# Design review: an antibody Fv against a Bacillaceae nuclease-family protein

The target is an endonuclease/exonuclease/phosphatase family protein from Bacillaceae, possibly a single domain of it. Its binding site combined an aromatic-rich helix and loop with a neighbouring strand and the short helices at either end of that strand. All structures and outcomes described here came from computational prediction, and none from experiment.

Target sequence: MNNFAKKNVNNKAVILGDYNTGLSEDAQGVPFYGMEFMRNLLDLGWIDTWRYTHGNFSGYSWYSTKGNGFRIDHVFASPILYEVILESYFSHQERMSKISDHSVLIVELAI

Starting Fv: VH: EVQLQQSGTVLARPGASVKMSCEASGYTFTDDIMHWVKQRPGQGLEWIGAIDLENGDTSYIQKFKGKAKLTAVTSTTSVYMELSSLTNEDSAVYYCTLRLPPGSLYYWGQGTLVTVSA VL: EIVLTQSPVTLSVTPGDSVSLSCRASRDILRNLHWFQQTSHESPRLLIKYASHSASGIPSRFSGSGSGTDFTLSINSVETEDFGMYFCQQRYDTPYTFGGGTKLEIK

In silico complex, binder last:
Amino acid sequence: MNNFAKKNVNNKAVILGDYNTGLSEDAQGVPFYGMEFMRNLLDLGWIDTWRYTHGNFSGYSWYSTKGNGFRIDHVFASPILYEVILESYFSHQERMSKISDHSVLIVELAI
Amino acid sequence: EVQLQQSGTVLARPGASVKMSCEASGYTFTDDIMHWVKQRPGQGLEWIGAIDLENGDTSYIQKFKGKAKLTAVTSTTSVYMELSSLTNEDSAVYYCTLRLPPGSLYYWGQGTLVTVSA
Amino acid sequence: EIVLTQSPVTLSVTPGDSVSLSCRASRDILRNLHWFQQTSHESPRLLIKYASHSASGIPSRFSGSGSGTDFTLSINSVETEDFGMYFCQQRYDTPYTFGGGTKLEIK
Repeated sequence: MNNFAKKNVNNKAVILGDYNTGLSEDAQGVPFYGMEFMRNLLDLGWIDTWRYTHGNFSGYSWYSTKGNGFRIDHVFASPILYEVILESYFSHQERMSKISDHSVLIVELAI
Repeated sequence: EVQLQQSGTVLARPGASVKMSCEASGYTFTDDIMHWVKQRPGQGLEWIGAIDLENGDTSYIQKFKGKAKLTAVTSTTSVYMELSSLTNEDSAVYYCTLRLPPGSLYYWGQGTLVTVSA
Repeated sequence: EIVLTQSPVTLSVTPGDSVSLSCRASRDILRNLHWFQQTSHESPRLLIKYASHSASGIPSRFSGSGSGTDFTLSINSVETEDFGMYFCQQRYDTPYTFGGGTKLEIK
């Protein structure tokens, strides 16, 4: 992942998926393993699209059996794409209806 | 369609508290953050704070910490804002506003006028 | 807190004139800068989102540009309905501050 991120940071690119990690502000419970992965992406200039549209608010895509929330689903956009980020948000209906144990992350880009 | 209906005009005395409401109707389950904005007569817009409608998390500008309190009622789509220790500086129109990510739609309530006078 | 400085404070023009309104941020906010219009005693309405993207139903005479710290709202050929207040807001980080506003008034 870091190799792809370094190779493509100056290209129009996105990196998406369930990273099973995040930063400290993305977890209500036990700290994540692998937070350095997220910091490395941000240090390279990749844009966490959900964080970009939500500032320092909390939001979670998955909940533990204890009820602690975690944001572990992310879409990162390369810096050149920041001008076209319109929306990045979770649809929680899929998780709340039990179709999935994760909320769906939806990103809208102009083009 | 989404509509934001705010409570009516409030006349209050200095030192009192006021609690106003904003009811959202017609919205769906997404990450929705309701924002609150103050506008004194003939003046600009001032962001007060916001509340996450799913989890109740709040954020305030420093000036309004301890002054404004946002609460959400989970069984309805209603948000309340309480302003405490009112002064003449609190006389303003207060708006609730909601941005829904699908379609990037912006919704504003009609505003609640608060007048503080001795 | 991110400070937004709008200029000019007041802009007096004749209908048909083209104008530019400035918003400058105290730090880099990428393109997370949004423009609102408030005409008369009604609630503000969104004109431009993310620096340059028109909101639904906004006349094409309104356009936005800029990134980083310097942003511009342009109105090409001002119409009588355009007179009123214009505010920028950043949504890069809380608190989501507004600029002080620019009043567009008839000369």

Antibody residues carry HC or LC for the heavy or light chain and are numbered sequentially along each chain. Residues without a prefix belong to the target. Each variant was built on, and compared with, the reference, meaning the best design up to that point.

## The rim of the site and the F57 loop

The first variant combined HC D31Y/S59D/P102R. HC D31, in CDR-H1, had hydrogen-bonded to W50, H54, H92 and the F90 backbone, while HC S59 lay against F57 and HC P102 against Y89. Modelled with the target, the variant showed a loss in affinity and was set aside. It could not be placed reliably. Tyrosine probably could not reproduce the compact aspartate's bonding network, although either new charge could also have contributed.

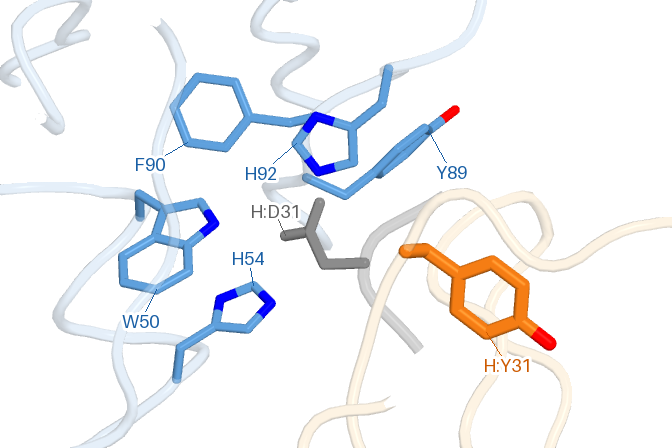
HC D31Y beside W50, H54, Y89, F90 and H92, with the old side chain gray, the new one orange and target residues blue. Throughout, dashed lines are the polar contacts of just the one model drawn; some don't hold up in repeat predictions, and the text doesn't count them.

LC R31Y changed a CDR-L1 arginine that had rested on Y82 and E83 and bonded to the E83 backbone. Relative to the reference, it made the predicted interaction stronger, and it was carried forward. The tyrosine covered the same two residues and its backbone bonded to Y52, while HC D31 lost its bond to H92. A ring may have suited this helical surface better than a flexible, charged chain.

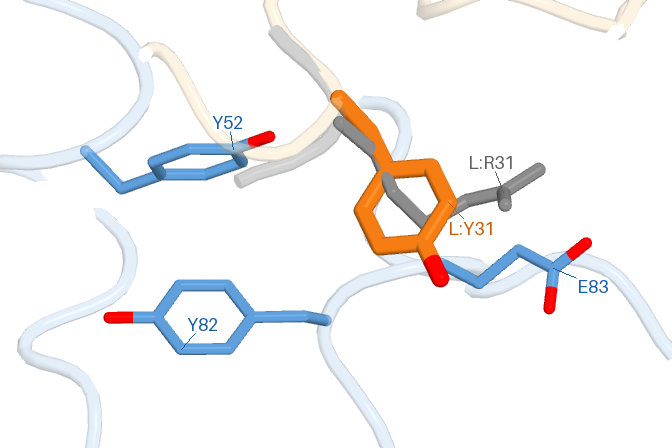
LC R31Y with target Y52, Y82 and E83.

Next came HC N55D/S59T with LC T94Y. HC N55 had only grazed S58 and Y60, HC S59 had touched F57, and LC T94 had bonded to N56 and leaned on F57. Following these mutations, predicted binding was sharply reduced, and the reference stood. No dependable complex emerged. Enlarging two small residues beside F57 may have crowded the loop, but no single mutation could be blamed.

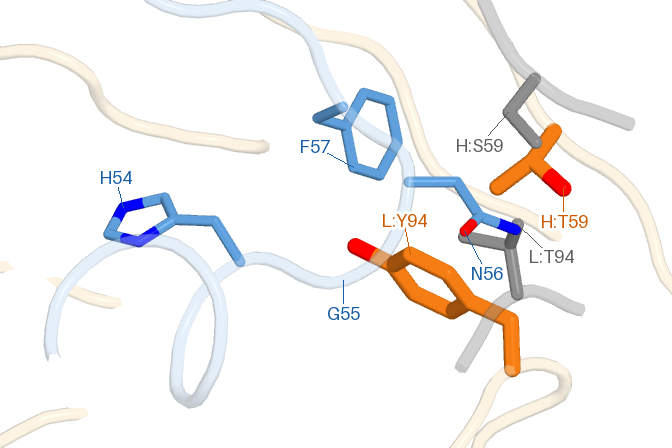
LC T94Y and HC S59T near target H54, G55, N56 and F57.

## The E87 strand and the light-chain loops

HC P101Y replaced a CDR-H3 proline lying against E87 and Y89. This variant gave a computed gain in affinity and became the reference. The tyrosine kept both contacts while the interactions around it shifted. HC R99 traded its E87 salt bridge for a bond to the T53 backbone, the HC G103 backbone bonded to E87, and HC D57 bonded to S58. HC P102 lost its packing with Y89, and HC S104 its bond to E87. A broader side chain and a less constrained backbone plausibly let the loop settle better on the strand.

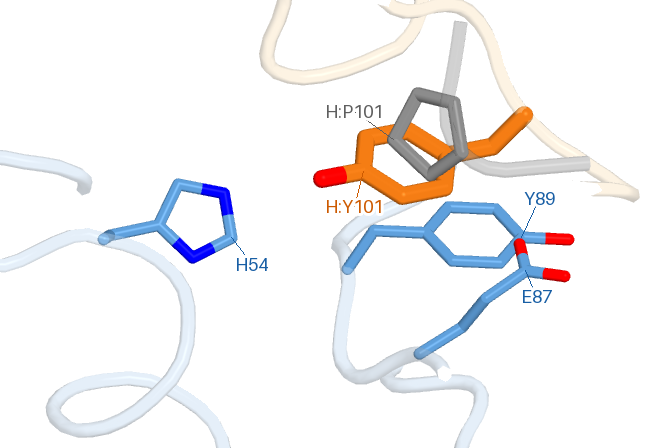
HC P101Y with target H54, E87 and Y89.

HC G103N/S104T with LC Y96S altered two small residues touching E87 and a CDR-L3 tyrosine that bonded to the H54 backbone and packed against F57. Compared with the reference, the predicted interaction was far weaker, so the set was dropped. The model found no convincing binding mode. Losing glycine's backbone freedom or the ring beside F57 could each explain this.

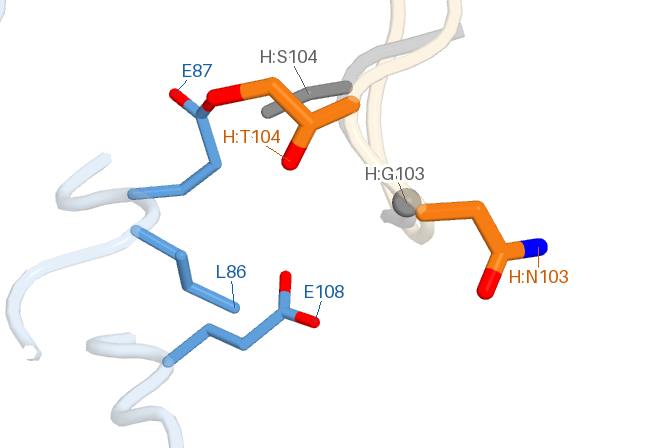
HC S104T and HC G103N near target L86, E87 and E108.

LC Y31H/Y92F/Y96E changed the tyrosine covering Y82 and E83, another that brushed Y52 and G55, and again the one beside F57. After these mutations, modelled binding was greatly reduced, and none was kept. Placement was again uncertain. Glutamate seemed a poor partner for the nonpolar F57 ring, though its effect was not separated from the others.

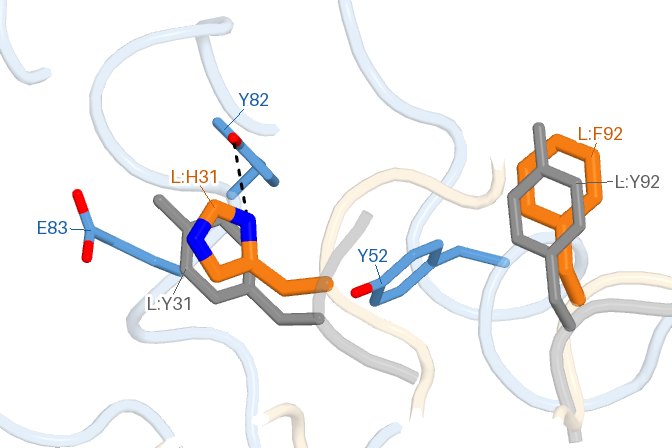
LC Y31H and LC Y92F near target Y52, Y82 and E83.

## The edges of the footprint

HC F29N removed a CDR-H1 ring that touched Q93 and M96, at a position whose backbone bonded to that of H92. The variant showed essentially no change in predicted affinity and was not adopted. The asparagine made no lasting contact with the target, suggesting that these peripheral interactions had contributed little.

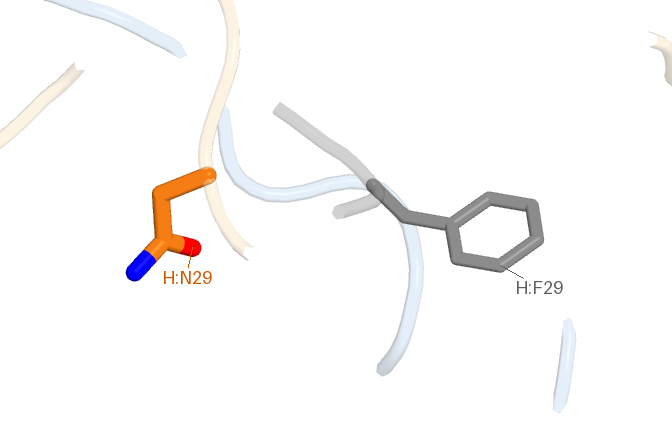
HC F29N, with the old binder laid onto the new pose and no target residue close enough to be drawn.

LC Y92S shortened the CDR-L3 residue that brushed Y52 and G55. It left the predicted interaction neither clearly stronger nor weaker, and the tyrosine stayed. Serine only grazed G55, and LC N32 lost its packing with Y52. A ring at LC 92 was apparently dispensable in this reference.

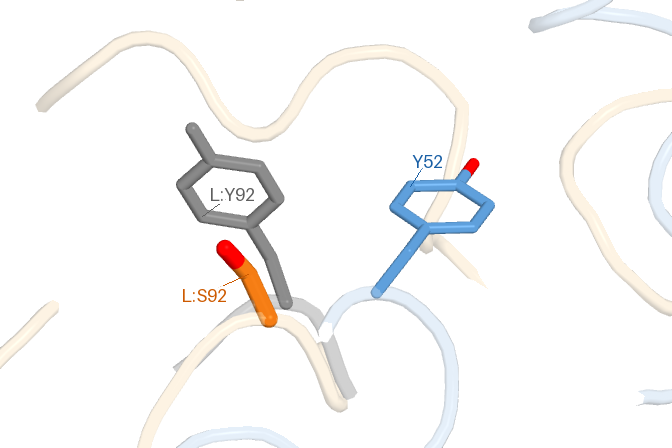
LC Y92S beside target Y52.

## CDR-H3 and the H92 corner

HC S104Q lengthened a serine that sat against E87. Following the mutation, computed binding was reduced, and the serine was retained. Glutamine still packed there, and it added a bond to the L86 backbone and another from its own backbone to E87. These contacts did not explain the loss; the cost of ordering a long side chain may have outweighed them.

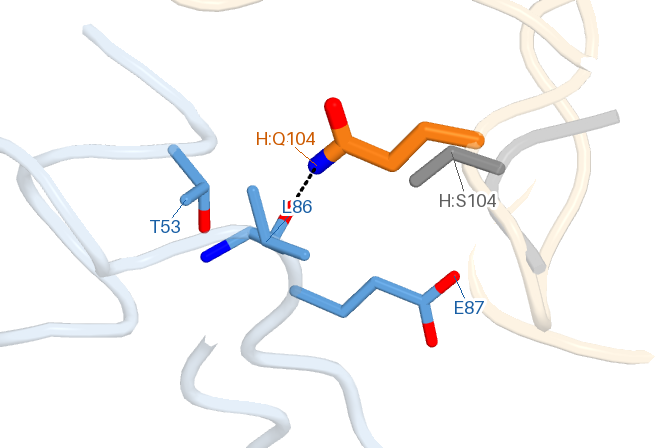
HC S104Q with target T53, L86 and E87.

HC E54S/R99Y/Y101I changed three contacting residues. HC E54 had formed a salt bridge with R95, bonded to Y63 and touched H92. HC R99 had bonded to the T53 backbone, and HC Y101 had covered E87 and Y89. The variant showed a large predicted loss in affinity and was discarded. It had no well-defined position on the target, perhaps because a charge pair and the CDR-H3 contacts were disturbed at once.

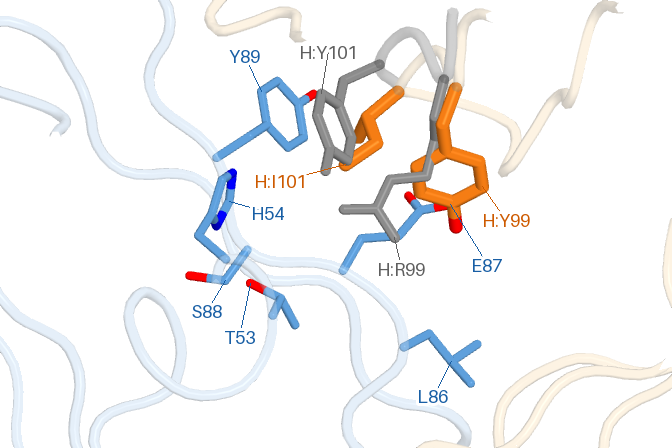
HC Y101I and HC R99Y near target T53, H54, E87 and Y89.

HC T30S removed a methyl group from a CDR-H1 residue touching Y89. Against the reference, the modelled interaction was about as strong, and the threonine stayed. Serine merely skimmed F90, S91 and H92, so the Y89 contact from this position had probably mattered little.

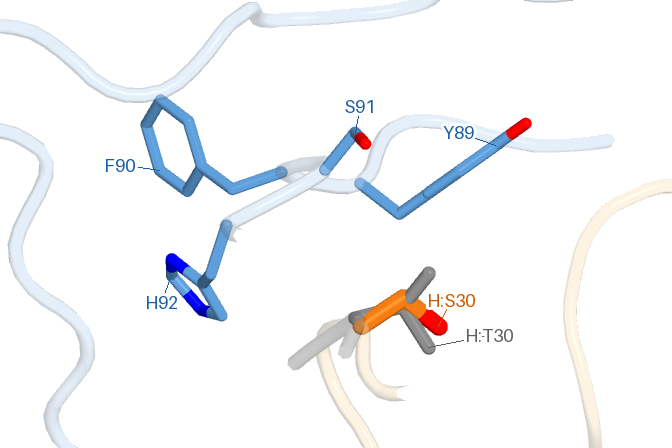
HC T30S with target Y89, F90, S91 and H92.

HC E54Q/Y101P with LC Y31K neutralized the partner of R95 and replaced the tyrosines on E87 and Y89 and on Y82 and E83. With these mutations, predicted binding fell steeply, and the reference was kept. Glutamine touched H92 but lost the links to R95 and Y63. Proline and lysine kept the tyrosines' packing partners, and the lysine's backbone bonded to Y52. HC P102 and HC S104 regained strand contacts, but HC D31 lost W50 and its packing with F90, and HC R99 lost T53. Restoring the proline had probably undone an earlier gain, leaving the salt bridge's share of the loss unknown.

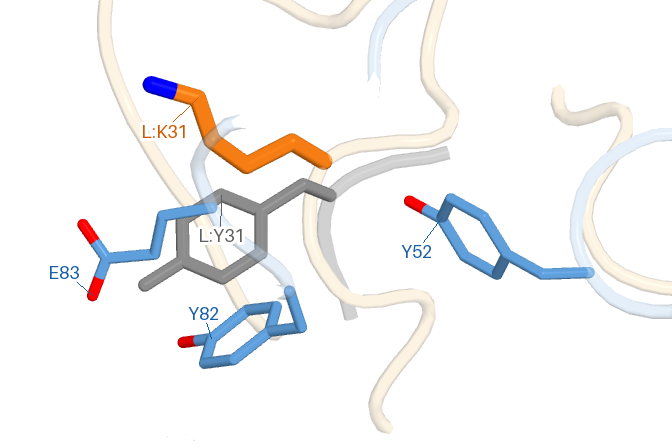
LC Y31K with target Y52, Y82 and E83.

## The N56–G59 loop and the central contacts

HC T58I with LC Y92F/D93S changed three marginal residues. HC T58 had no steady contact, LC Y92 brushed Y52 and G55, and LC D93 barely reached N56. The variant brought a predicted gain in affinity, and all three mutations entered the reference. LC S93 now hydrogen-bonded to N56, while LC T94 lost its packing there. HC I58 stayed clear of the target, and LC F92 only grazed G55. The new bond was the most visible explanation, but the serine was never tested alone.

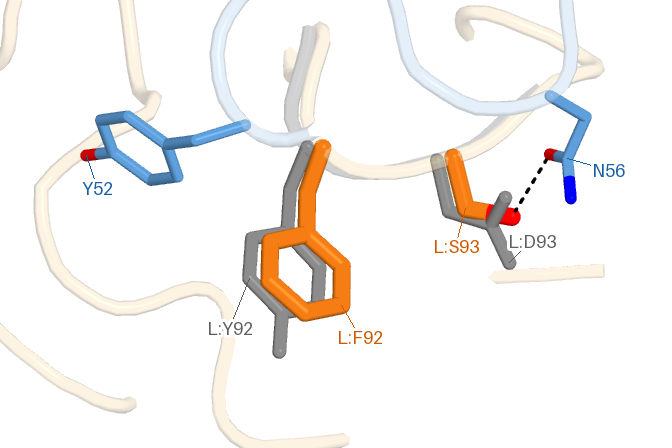
LC Y92F and LC D93S with target Y52 and N56.

HC P102S replaced a CDR-H3 proline in slight contact with E87 and Y89. It made the computed interaction weaker and was not kept. Serine packed against Y89, HC R99 regained its E87 salt bridge, and HC D57 touched F57. HC Y101 took over the T53 backbone bond from HC R99, but both it and HC G103 lost their hold on E87. The proline had probably helped by shaping the loop.

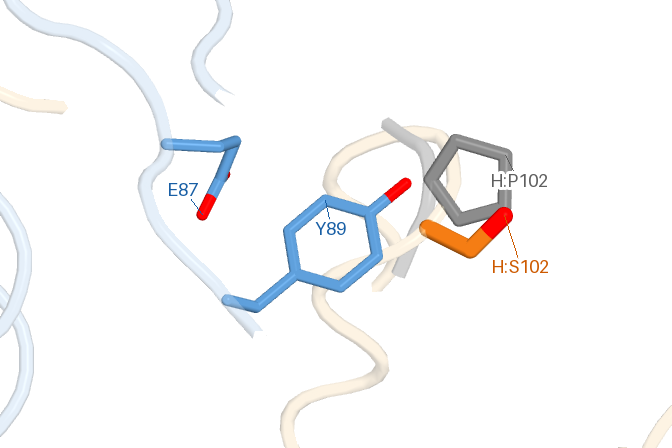
HC P102S with target E87 and Y89.

HC D52Y was combined with LC R91L/Y96F. HC D52 had barely reached S58, LC R91 had barely reached Y52, and LC Y96 had bonded to the H54 backbone and packed against F57. Following these mutations, predicted binding was enhanced, and the variant became the reference. HC Y52 spread across W50, F57, S58 and G59. LC F96 gave up the hydrogen bond but packed against G55 and F57, while LC L91 remained marginal. HC I33 and HC Y101 also gained contact with H54, and HC D57 with F57. Fuller enclosure of this aromatic patch was the likely benefit, although the credit belonged to the set.

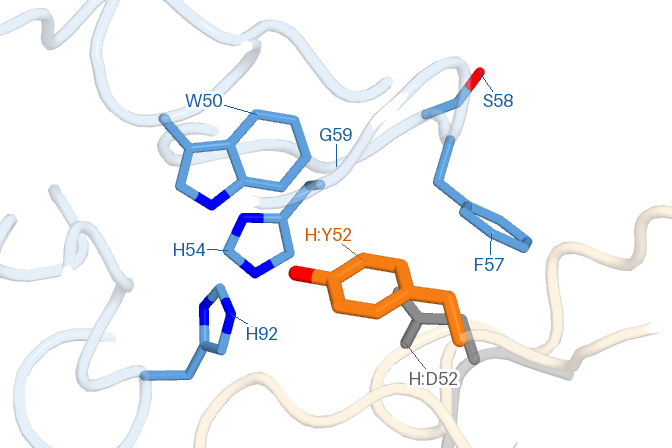
HC D52Y with target W50, H54, F57, S58, G59 and H92.

LC N32Y enlarged a CDR-L1 residue that packed against the target's Y52 and bonded to it through both side chain and backbone. The modelled variant suffered a large loss in affinity and was rejected. Tyrosine touched Y52 and T53 but made neither bond. Although the heavy chain gained contacts with F90, Y63 and S58, HC I33 and HC Y101 lost H54, and HC A50 lost F57. The ring had probably displaced a close polar fit and shifted the whole Fv.

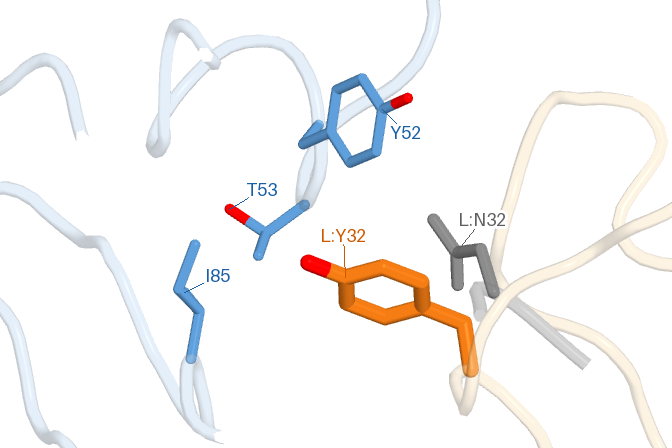
LC N32Y with target Y52, T53 and I85.

HC R99F changed a CDR-H3 arginine that by then only skimmed T53 and L86. Relative to the reference, the predicted interaction was far weaker, and the arginine stayed. Phenylalanine made no steady target contact. So small a change in contacts did not account for the drop; the arginine may have supported the loop or complemented the charge of nearby E87.

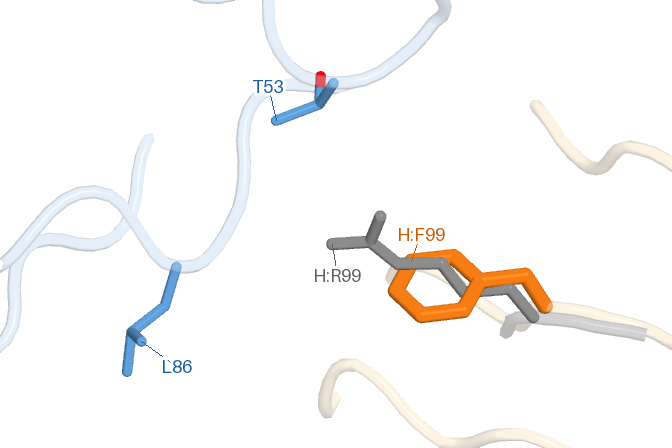
HC R99F with target T53 and L86.

## What the target wants from a binder

The best design carried HC D52Y/T58I/P101Y and LC R31Y/R91L/Y92F/D93S/Y96F. It was predicted to bind far better than the starting Fv, with a confidently modelled interface.

Final Fv: VH: EVQLQQSGTVLARPGASVKMSCEASGYTFTDDIMHWVKQRPGQGLEWIGAIYLENGDISYIQKFKGKAKLTAVTSTTSVYMELSSLTNEDSAVYYCTLRLYPGSLYYWGQGTLVTVSA VL: EIVLTQSPVTLSVTPGDSVSLSCRASRDILYNLHWFQQTSHESPRLLIKYASHSASGIPSRFSGSGSGTDFTLSINSVETEDFGMYFCQQLFSTPFTFGGGTKLEIK

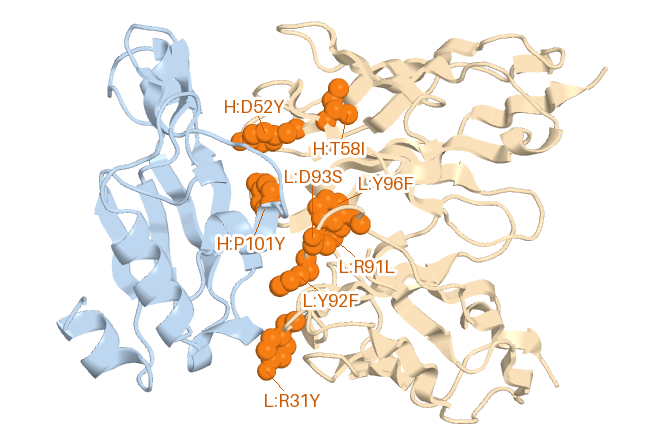
The final complex, with the target pale blue, the binder pale orange and side chains that differ from the start as orange spheres.

The predictions favored aromatic cover on the target's exposed rings. Tyrosine at LC 31 over Y82 and E83, and at HC 101 over E87 and Y89, each improved the design alone. HC Y52 and LC F96 around F57, and LC S93 at N56, were favored only as members of groups.

Between those rings, the models favored compact polar residues, with asparagine at LC 32 for the target's Y52 and serine at HC 104 beside the strand. CDR-H3 also did better with arginine at HC 99 and proline at HC 102, despite their sparse contacts. HC D31 at W50, H54 and H92, HC E54 opposite R95, HC G103 at E87 and LC T94 at N56 looked worth preserving, though they were changed only in combinations. HC 29, HC 30 and LC 92 tolerated smaller residues.

The predictions argued against added bulk at LC 32 or HC 104, a ring at HC 99, and changing several established contacts together. They also warned against trusting an added hydrogen bond or salt bridge, since both appeared in variants expected to bind more weakly.